The target was an (S)-ureidoglycine aminohydrolase cupin domain-containing protein.

Target sequence: MGTIVDSRHLRIAEADLVDRERTDPETGIISSRVLWTDGGQSHCIWQMTPGVLRNVAGPESVALVAGRARVTVHPSEEVFEIAAGDTFVIDADETATWEVLETVRKFYVVNR

Starting minibinder sequence: SEEFSEAEEMTEEELAELMSLIENFIRKLEEIGNGKTIRELVEFLRKHHKHLRRVLERKRRERRRQ

Here is the predicted structure of the unmutated complex.
């Protein structure tokens, strides 16, 4: 059973992602692709199948294009339920735990 | 300084979808605030969007000539 998701977002995230080797059994299968890099900033597409990913460090800005997740932000311990269409920001002094409920794809921005 | 773009590898549909995603992302980020961090993020998102638009417009012109 699939969740209805904006088909325009699904097309930009199709099949060209590169899988990462799994190192933590509770984490879903992660795949990603860098779309743009300029001035030390990268714009990426990222996907994870259902599972839990801990210690995601800020700063990170996210546009969720597919799926559903429950995100806990540390140290505040606030919990956010997010789905396709949502925008989410993790500040520089925060980390997050992502519990993916339905395979998520996100467009996100990182600085290096 | 590294520069990289996937735009030339994308279809016209993918380019349009990414541009729409970036437009919406900018609007929502600006609703969050207008501090230095947000302004810098938006600056680079607009730069990426401009590049995508130029590539999309060129691809559309080339298709019409065929």
């Amino acid at each position: 059973m699939g969740t209805i998701v904006d088909s325009r977002h699904l097309r930009i995230a199709e099949a060209d992602l590169v899988d990462r080797e799994r190192t933590d059994p509770e984490t879903g299968i992660i795949s990603s692709r860098v779309l743009w890099t300029d001035g030390g900033q990268s714009h990426c597409i990222w996907q994870m199948t259902p599972g839990v990913l801990r210690n995601v460090a800020g700063p990170e800005s996210v546009a969720l294009v597919a799926g559903r997740a429950r995100v806990t932000v540390h140290p505040s311990e606030e919990v956010f339920e997010i789905a396709a269409g949502d925008t989410f920001v993790i500040d520089a002094d925060e980390t997050a735990t992502w519990e993916v409920l339905e395979t998520v794809r996100k467009f996100y921005v990182v600085n290096r | 300084s590294e520069e990289f773009s996937e735009a030339e590898e994308m279809t016209e549909e993918e380019l349009a979808e990414l541009m729409s995603l970036i437009e919406n992302f900018i609007r929502k980020l600006e609703e969050i605030g207008n501090g230095k961090t947000i302004r810098e993020l938006v600056e680079f998102l607009r730069k990426h969007h401009k590049h995508l638009r130029r590539v999309l417009e060129r691809k559309r012109r080339e298709r019409r000539r065929q």

All structures and binding effects here were predicted, not measured, and may be mistaken.

## Step 1: Position 13

The first mutation was E to W at position 13, in the binder's first helix, where the glutamate formed a salt bridge with target R11. The takeaway was that predicted binding deteriorated. The variant could not be placed reliably on the target, perhaps because tryptophan cannot replace the charge pairing. The starting design remained the baseline.

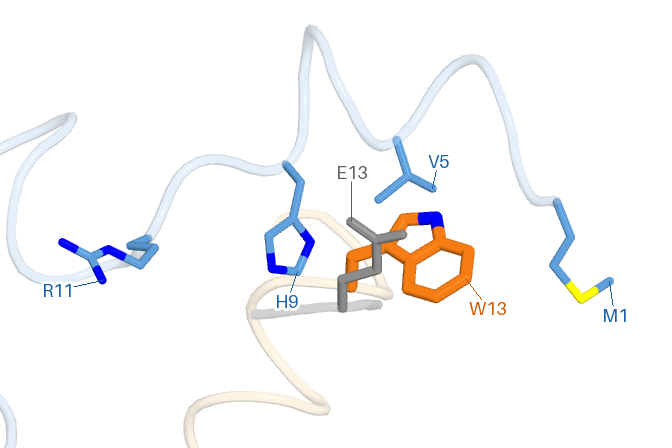
E to W at position 13 near target H9 and R11, with the old side chain gray, the new one orange and target residues blue. The close-ups each come from a single predicted structure, whose polar contacts are dashed; the text counts only contacts that most of the models share.

## Step 2: Positions 3, 14 and 37

This step combined E to I at position 3, E to W at position 14 and T to H at position 37. In the binder's opening loop, E3 sat near the like-charged target D38. Binder E14 grazed target R11 and I12, while binder T37, in the second helix, had no steady partner. With these mutations, binding was expected to be better, and all three entered the baseline.

I3 rested against target W36 and D38, W14 covered target R11, I12, A15 and L35, and H37 found no stable contact. Relieved repulsion and added nonpolar packing may both have helped, but this step could not separate them.

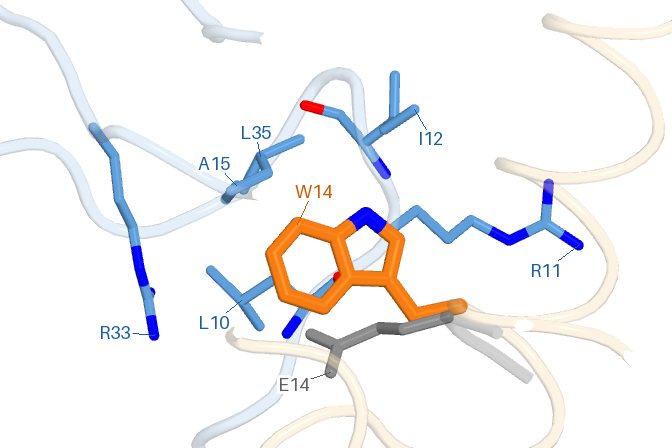
E to W at position 14, with target R11, I12, A15 and L35.

## Step 3: Position 48

Next came H to F at position 48, in the second helix. The histidine lay against target W36 and H43 and hydrogen-bonded to the latter. Versus the baseline, the variant was predicted to bind far worse, and it was dropped.

F48 touched the same residues plus target L35 and F107, but the hydrogen bond disappeared and the first helix lost some packing against target R11 and A15. The site seemed to value a polar partner above extra hydrophobic surface.

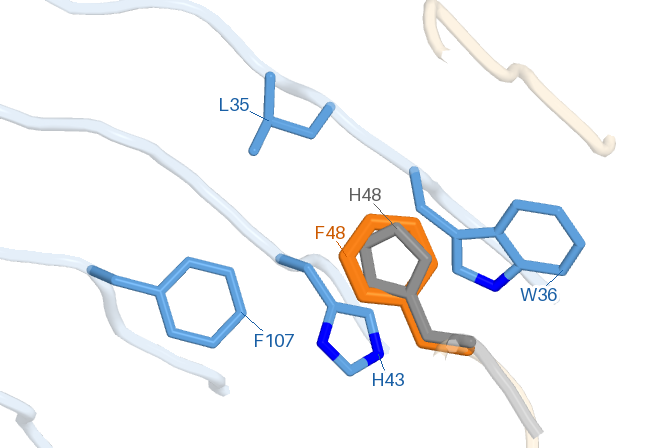
H to F at position 48, with target L35, W36, H43 and F107.

## Step 4: Position 18

L to Y at position 18 replaced a first-helix leucine nestled against target L35 and F107. The mutation appeared highly detrimental to predicted binding, so L18 stayed. No dependable bound arrangement emerged. Tyrosine's larger ring and hydroxyl may have fitted this nonpolar patch poorly.

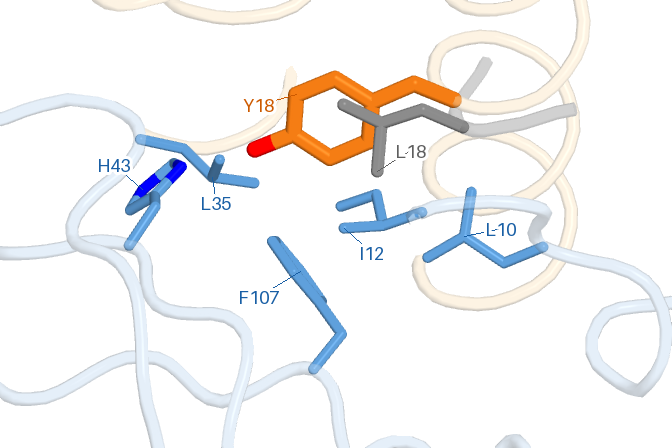
L to Y at position 18, with target I12, L35 and F107.

## Step 5: Position 17

E to T at position 17 changed a first-helix glutamate lying along target R11 and I12. Against the baseline, it lost heavily on computed binding and was discarded. Its placement was uncertain, but threonine is shorter, lacks a charge complementary to the arginine and favors helices less.

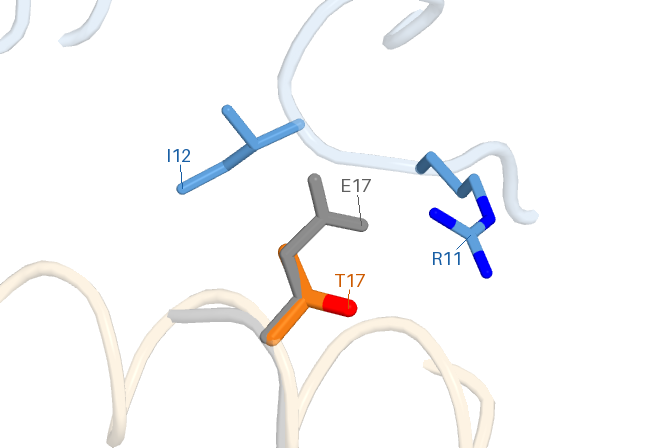
E to T at position 17, overlaid on the baseline pose beside target R11 and I12.

## Step 6: Positions 25, 28 and 45

The mutations were F to L at position 25, K to A at position 28 and L to Y at position 45. F25 spanned target S61, V62, A63, T87 and F107, K28 touched target T87, and L45 met target H43, F107 and V109. The upshot was that predicted binding deteriorated sharply, and none was kept.

No convincing complex emerged. Shrinking two side chains while enlarging another may have spoiled the fit against the target's strands, though no single mutation could be blamed.

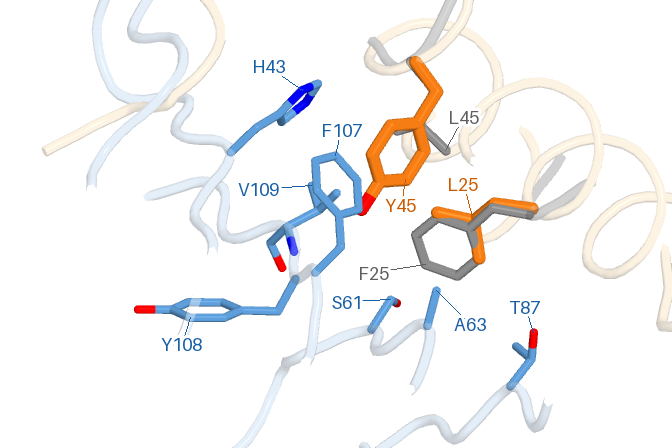
F to L at position 25 and L to Y at position 45, overlaid on the baseline pose near target H43, T87, F107 and V109.

## Step 7: Position 17

E to M at position 17 again replaced the glutamate beside target R11 and I12. With methionine there, binding was expected to be much poorer, so E17 remained. The binding geometry was unresolved. Since long, helix-friendly methionine fared badly just as threonine had, losing the negative charge near target R11 was a plausible shared cause.

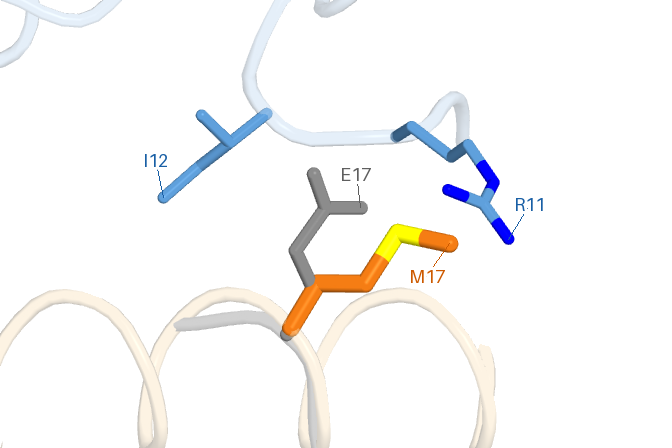
E to M at position 17, overlaid on the baseline pose beside target R11 and I12.

## Step 8: Position 10

M to Q at position 10 altered a loop residue resting on target L35. Versus the baseline, the variant was modelled to bind far worse and was set aside. It had no reliable docked position. Glutamine is similar in length but polar, suggesting that this contact depended on hydrophobicity.

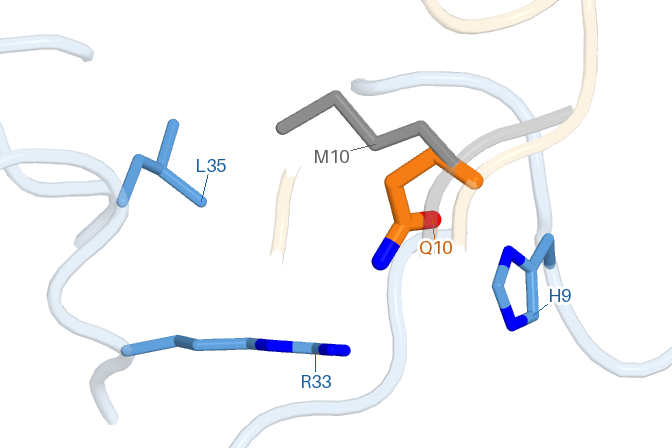
M to Q at position 10, overlaid on the baseline pose near target R33 and L35.

## Step 9: Positions 4, 9 and 21

This step joined F to R at position 4, E to P at position 9 and L to Y at position 21. F4 touched target V34 and shared a backbone hydrogen bond with target T37. E9 brushed target R33, and L21 met target I12 and F107. The combination appeared severely detrimental to predicted binding and was dropped.

Without a trustworthy complex, the cause stayed open. A new charge, a stiffened loop or crowding near target F107 could each have contributed.

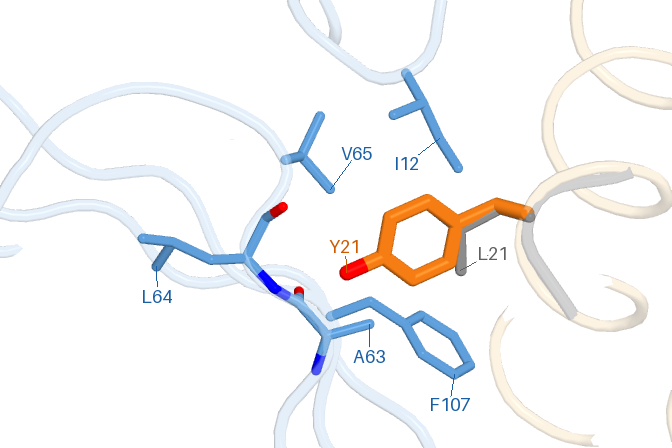
L to Y at position 21, overlaid on the baseline pose near target I12, V65 and F107.

## Step 10: Positions 4, 25 and 48

F to V at position 4 came with F to R at position 25 and H to L at position 48. F4 adjoined target V34 and T37, F25 covered the patch around target A63 and F107, and H48 engaged target W36 and H43. Against the baseline, the trio lost badly on predicted binding and was not kept.

Its contacts could not be assigned. Burying a charge at position 25 or again losing the hydrogen bond at position 48 might explain the result.

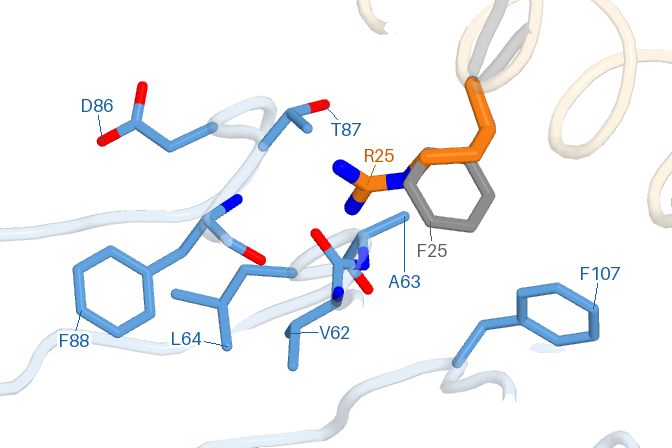
F to R at position 25, overlaid on the baseline pose near target V62, A63, T87 and F107.

## Step 11: Position 3

I to E at position 3 restored the starting residue where isoleucine leaned on target W36 and D38. The takeaway was a steep fall in predicted binding, so I3 stayed.

E3 hydrogen-bonded to target W36 but returned a negative charge beside target D38. Binder S5 and W14 lost packing, although E9 gained a salt bridge with target R33. This reversal isolated one mutation from step 2 and indicated that I3 mattered, probably by packing without repulsion.

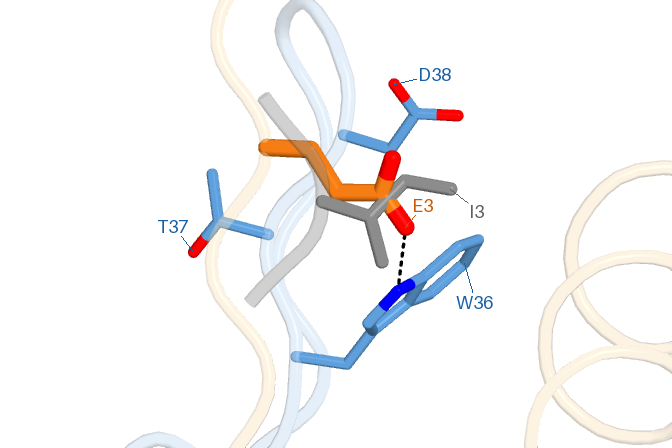
I to E at position 3, with target W36, T37 and D38.

## Step 12: Position 44

F to G at position 44 removed a second-helix ring that pressed against target Q41. With glycine there, binding was expected to be far better, and the variant became the baseline.

G44 only skimmed target W36, Q41 and H43. Elsewhere, F25 reached target V109 and E40 gained a backbone hydrogen bond with target Q41, while W14 and E17 lost some packing. Glycine usually destabilizes helices, so the gain suggested that the ring had hindered close seating.

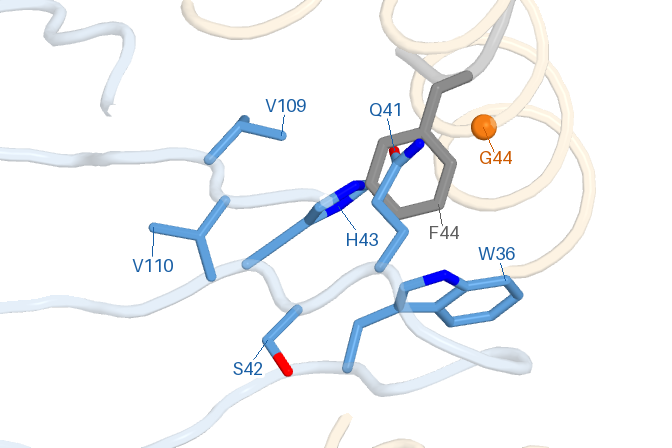
F to G at position 44, with target W36, Q41 and H43.

## Step 13: Positions 4, 9 and 28

The mutations were F to A at position 4, E to V at position 9 and K to R at position 28. F4 lay across target V34, L35 and W36, E9 grazed target R33, and K28 touched target T87 and hydrogen-bonded to the backbone of target G85. Versus the baseline, the variant was predicted to bind about equally well and was not adopted.

A4 lost the ring's packing but kept the backbone bond to target T37. V9 remained peripheral, and R28 retained only the contact with target T87. Position 4 may therefore have contributed mainly through its backbone.

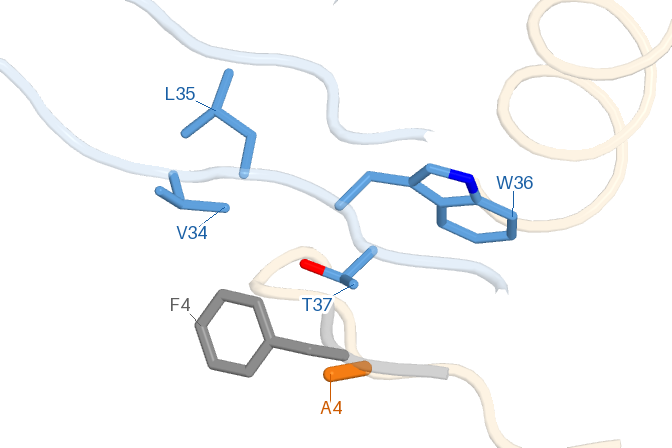
F to A at position 4, with target V34, L35, W36 and T37.

## Step 14: Position 9

E to K at position 9 reversed the charge of a loop residue that scarcely reached target R33. It appeared inconsequential for predicted binding, and the baseline stood. K9 was similarly detached, which probably explained the tolerance. New contacts from W14 to target A15 and from L21 to target I12 brought no evident benefit.

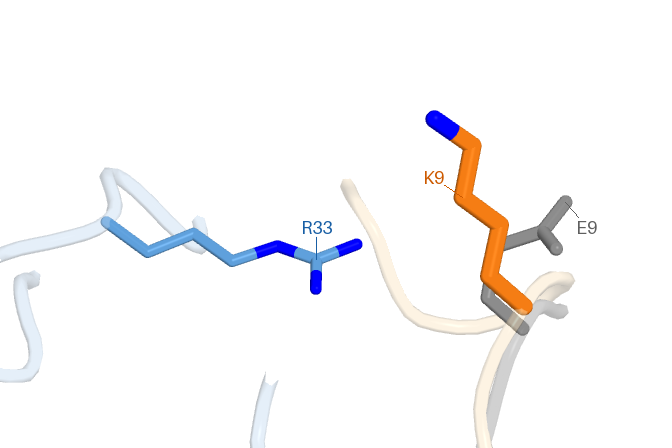
E to K at position 9, with target R33.

## Step 15: Position 51

H to R at position 51 changed a second-helix residue resting on target W36. Against the baseline, it roughly tied on computed binding, so H51 stayed. R51 kept that contact, and H48 additionally touched target L35. Either side chain could presumably lie against the tryptophan ring.

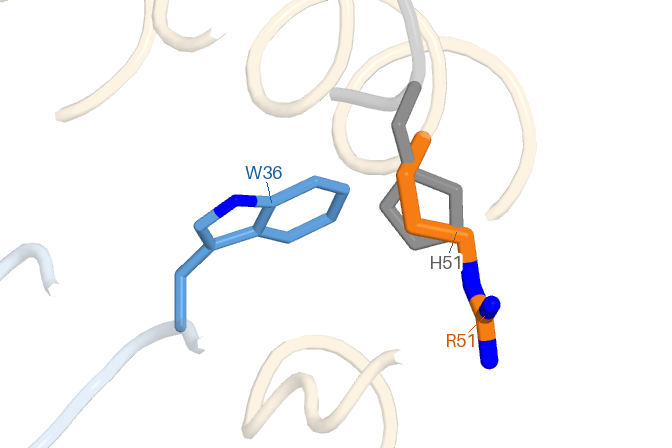
H to R at position 51, with target W36.

## Step 16: Position 41

L to H at position 41 replaced a second-helix leucine touching target V109. The upshot was that predicted binding improved, making this the new baseline.

H41 contacted target P59, E60, S61 and V109, and hydrogen-bonded to target S61 and N111. Binder L29 and I32 gained packing, while L18 and L21 lost some. Histidine probably suited this partly polar site by supplying hydrogen bonds that leucine could not.

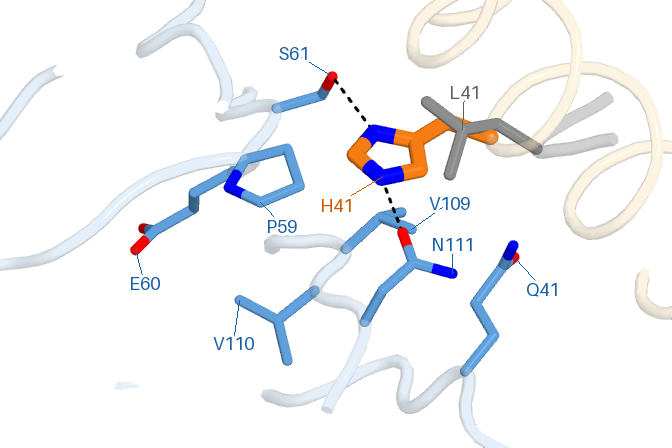
L to H at position 41, with target P59, E60, S61, V109 and N111.

## What the predictions favored

The best design came from step 16 and was predicted to bind far better than the start. It carried I3, W14, H37, H41 and G44.

Final sequence: SEIFSEAEEMTEEWLAELMSLIENFIRKLEEIGNGKHIREHVEGLRKHHKHLRRVLERKRRERRRQ

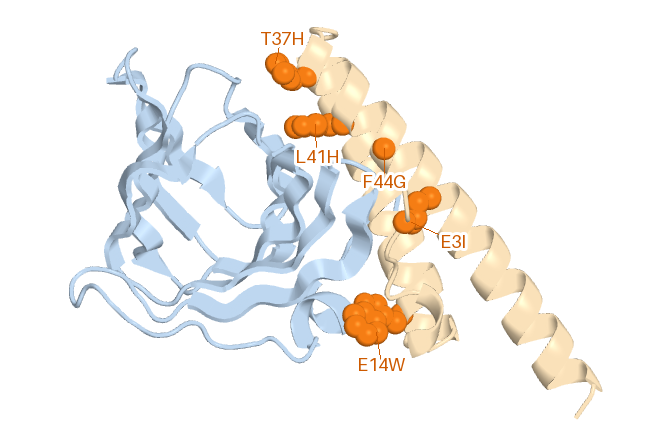
The final complex, with the target pale blue, the binder pale orange and side chains that differ from the start as orange spheres.

The predictions favored a hydrophobic binder face against the target's strands, with M10 on target L35 and with L18, L21, I22, F25 and L45 around target F107. In the binder's loop, they favored nonpolar I3 beside target W36 and D38, while positions 4 and 6 made backbone hydrogen bonds to target T37 and L35.

Polar residues were preferred where they had partners: acidic E13 and E17 near target R11, H41 at target S61 and N111, and H48 at target H43. Positions 9 and 51 tolerated the single mutations tried. The predictions argued against an acid at position 3, a polar replacement at 10, tyrosine at 18, uncharged residues at 13 or 17, a bulky ring at 44 and giving up the hydrogen bond at 48.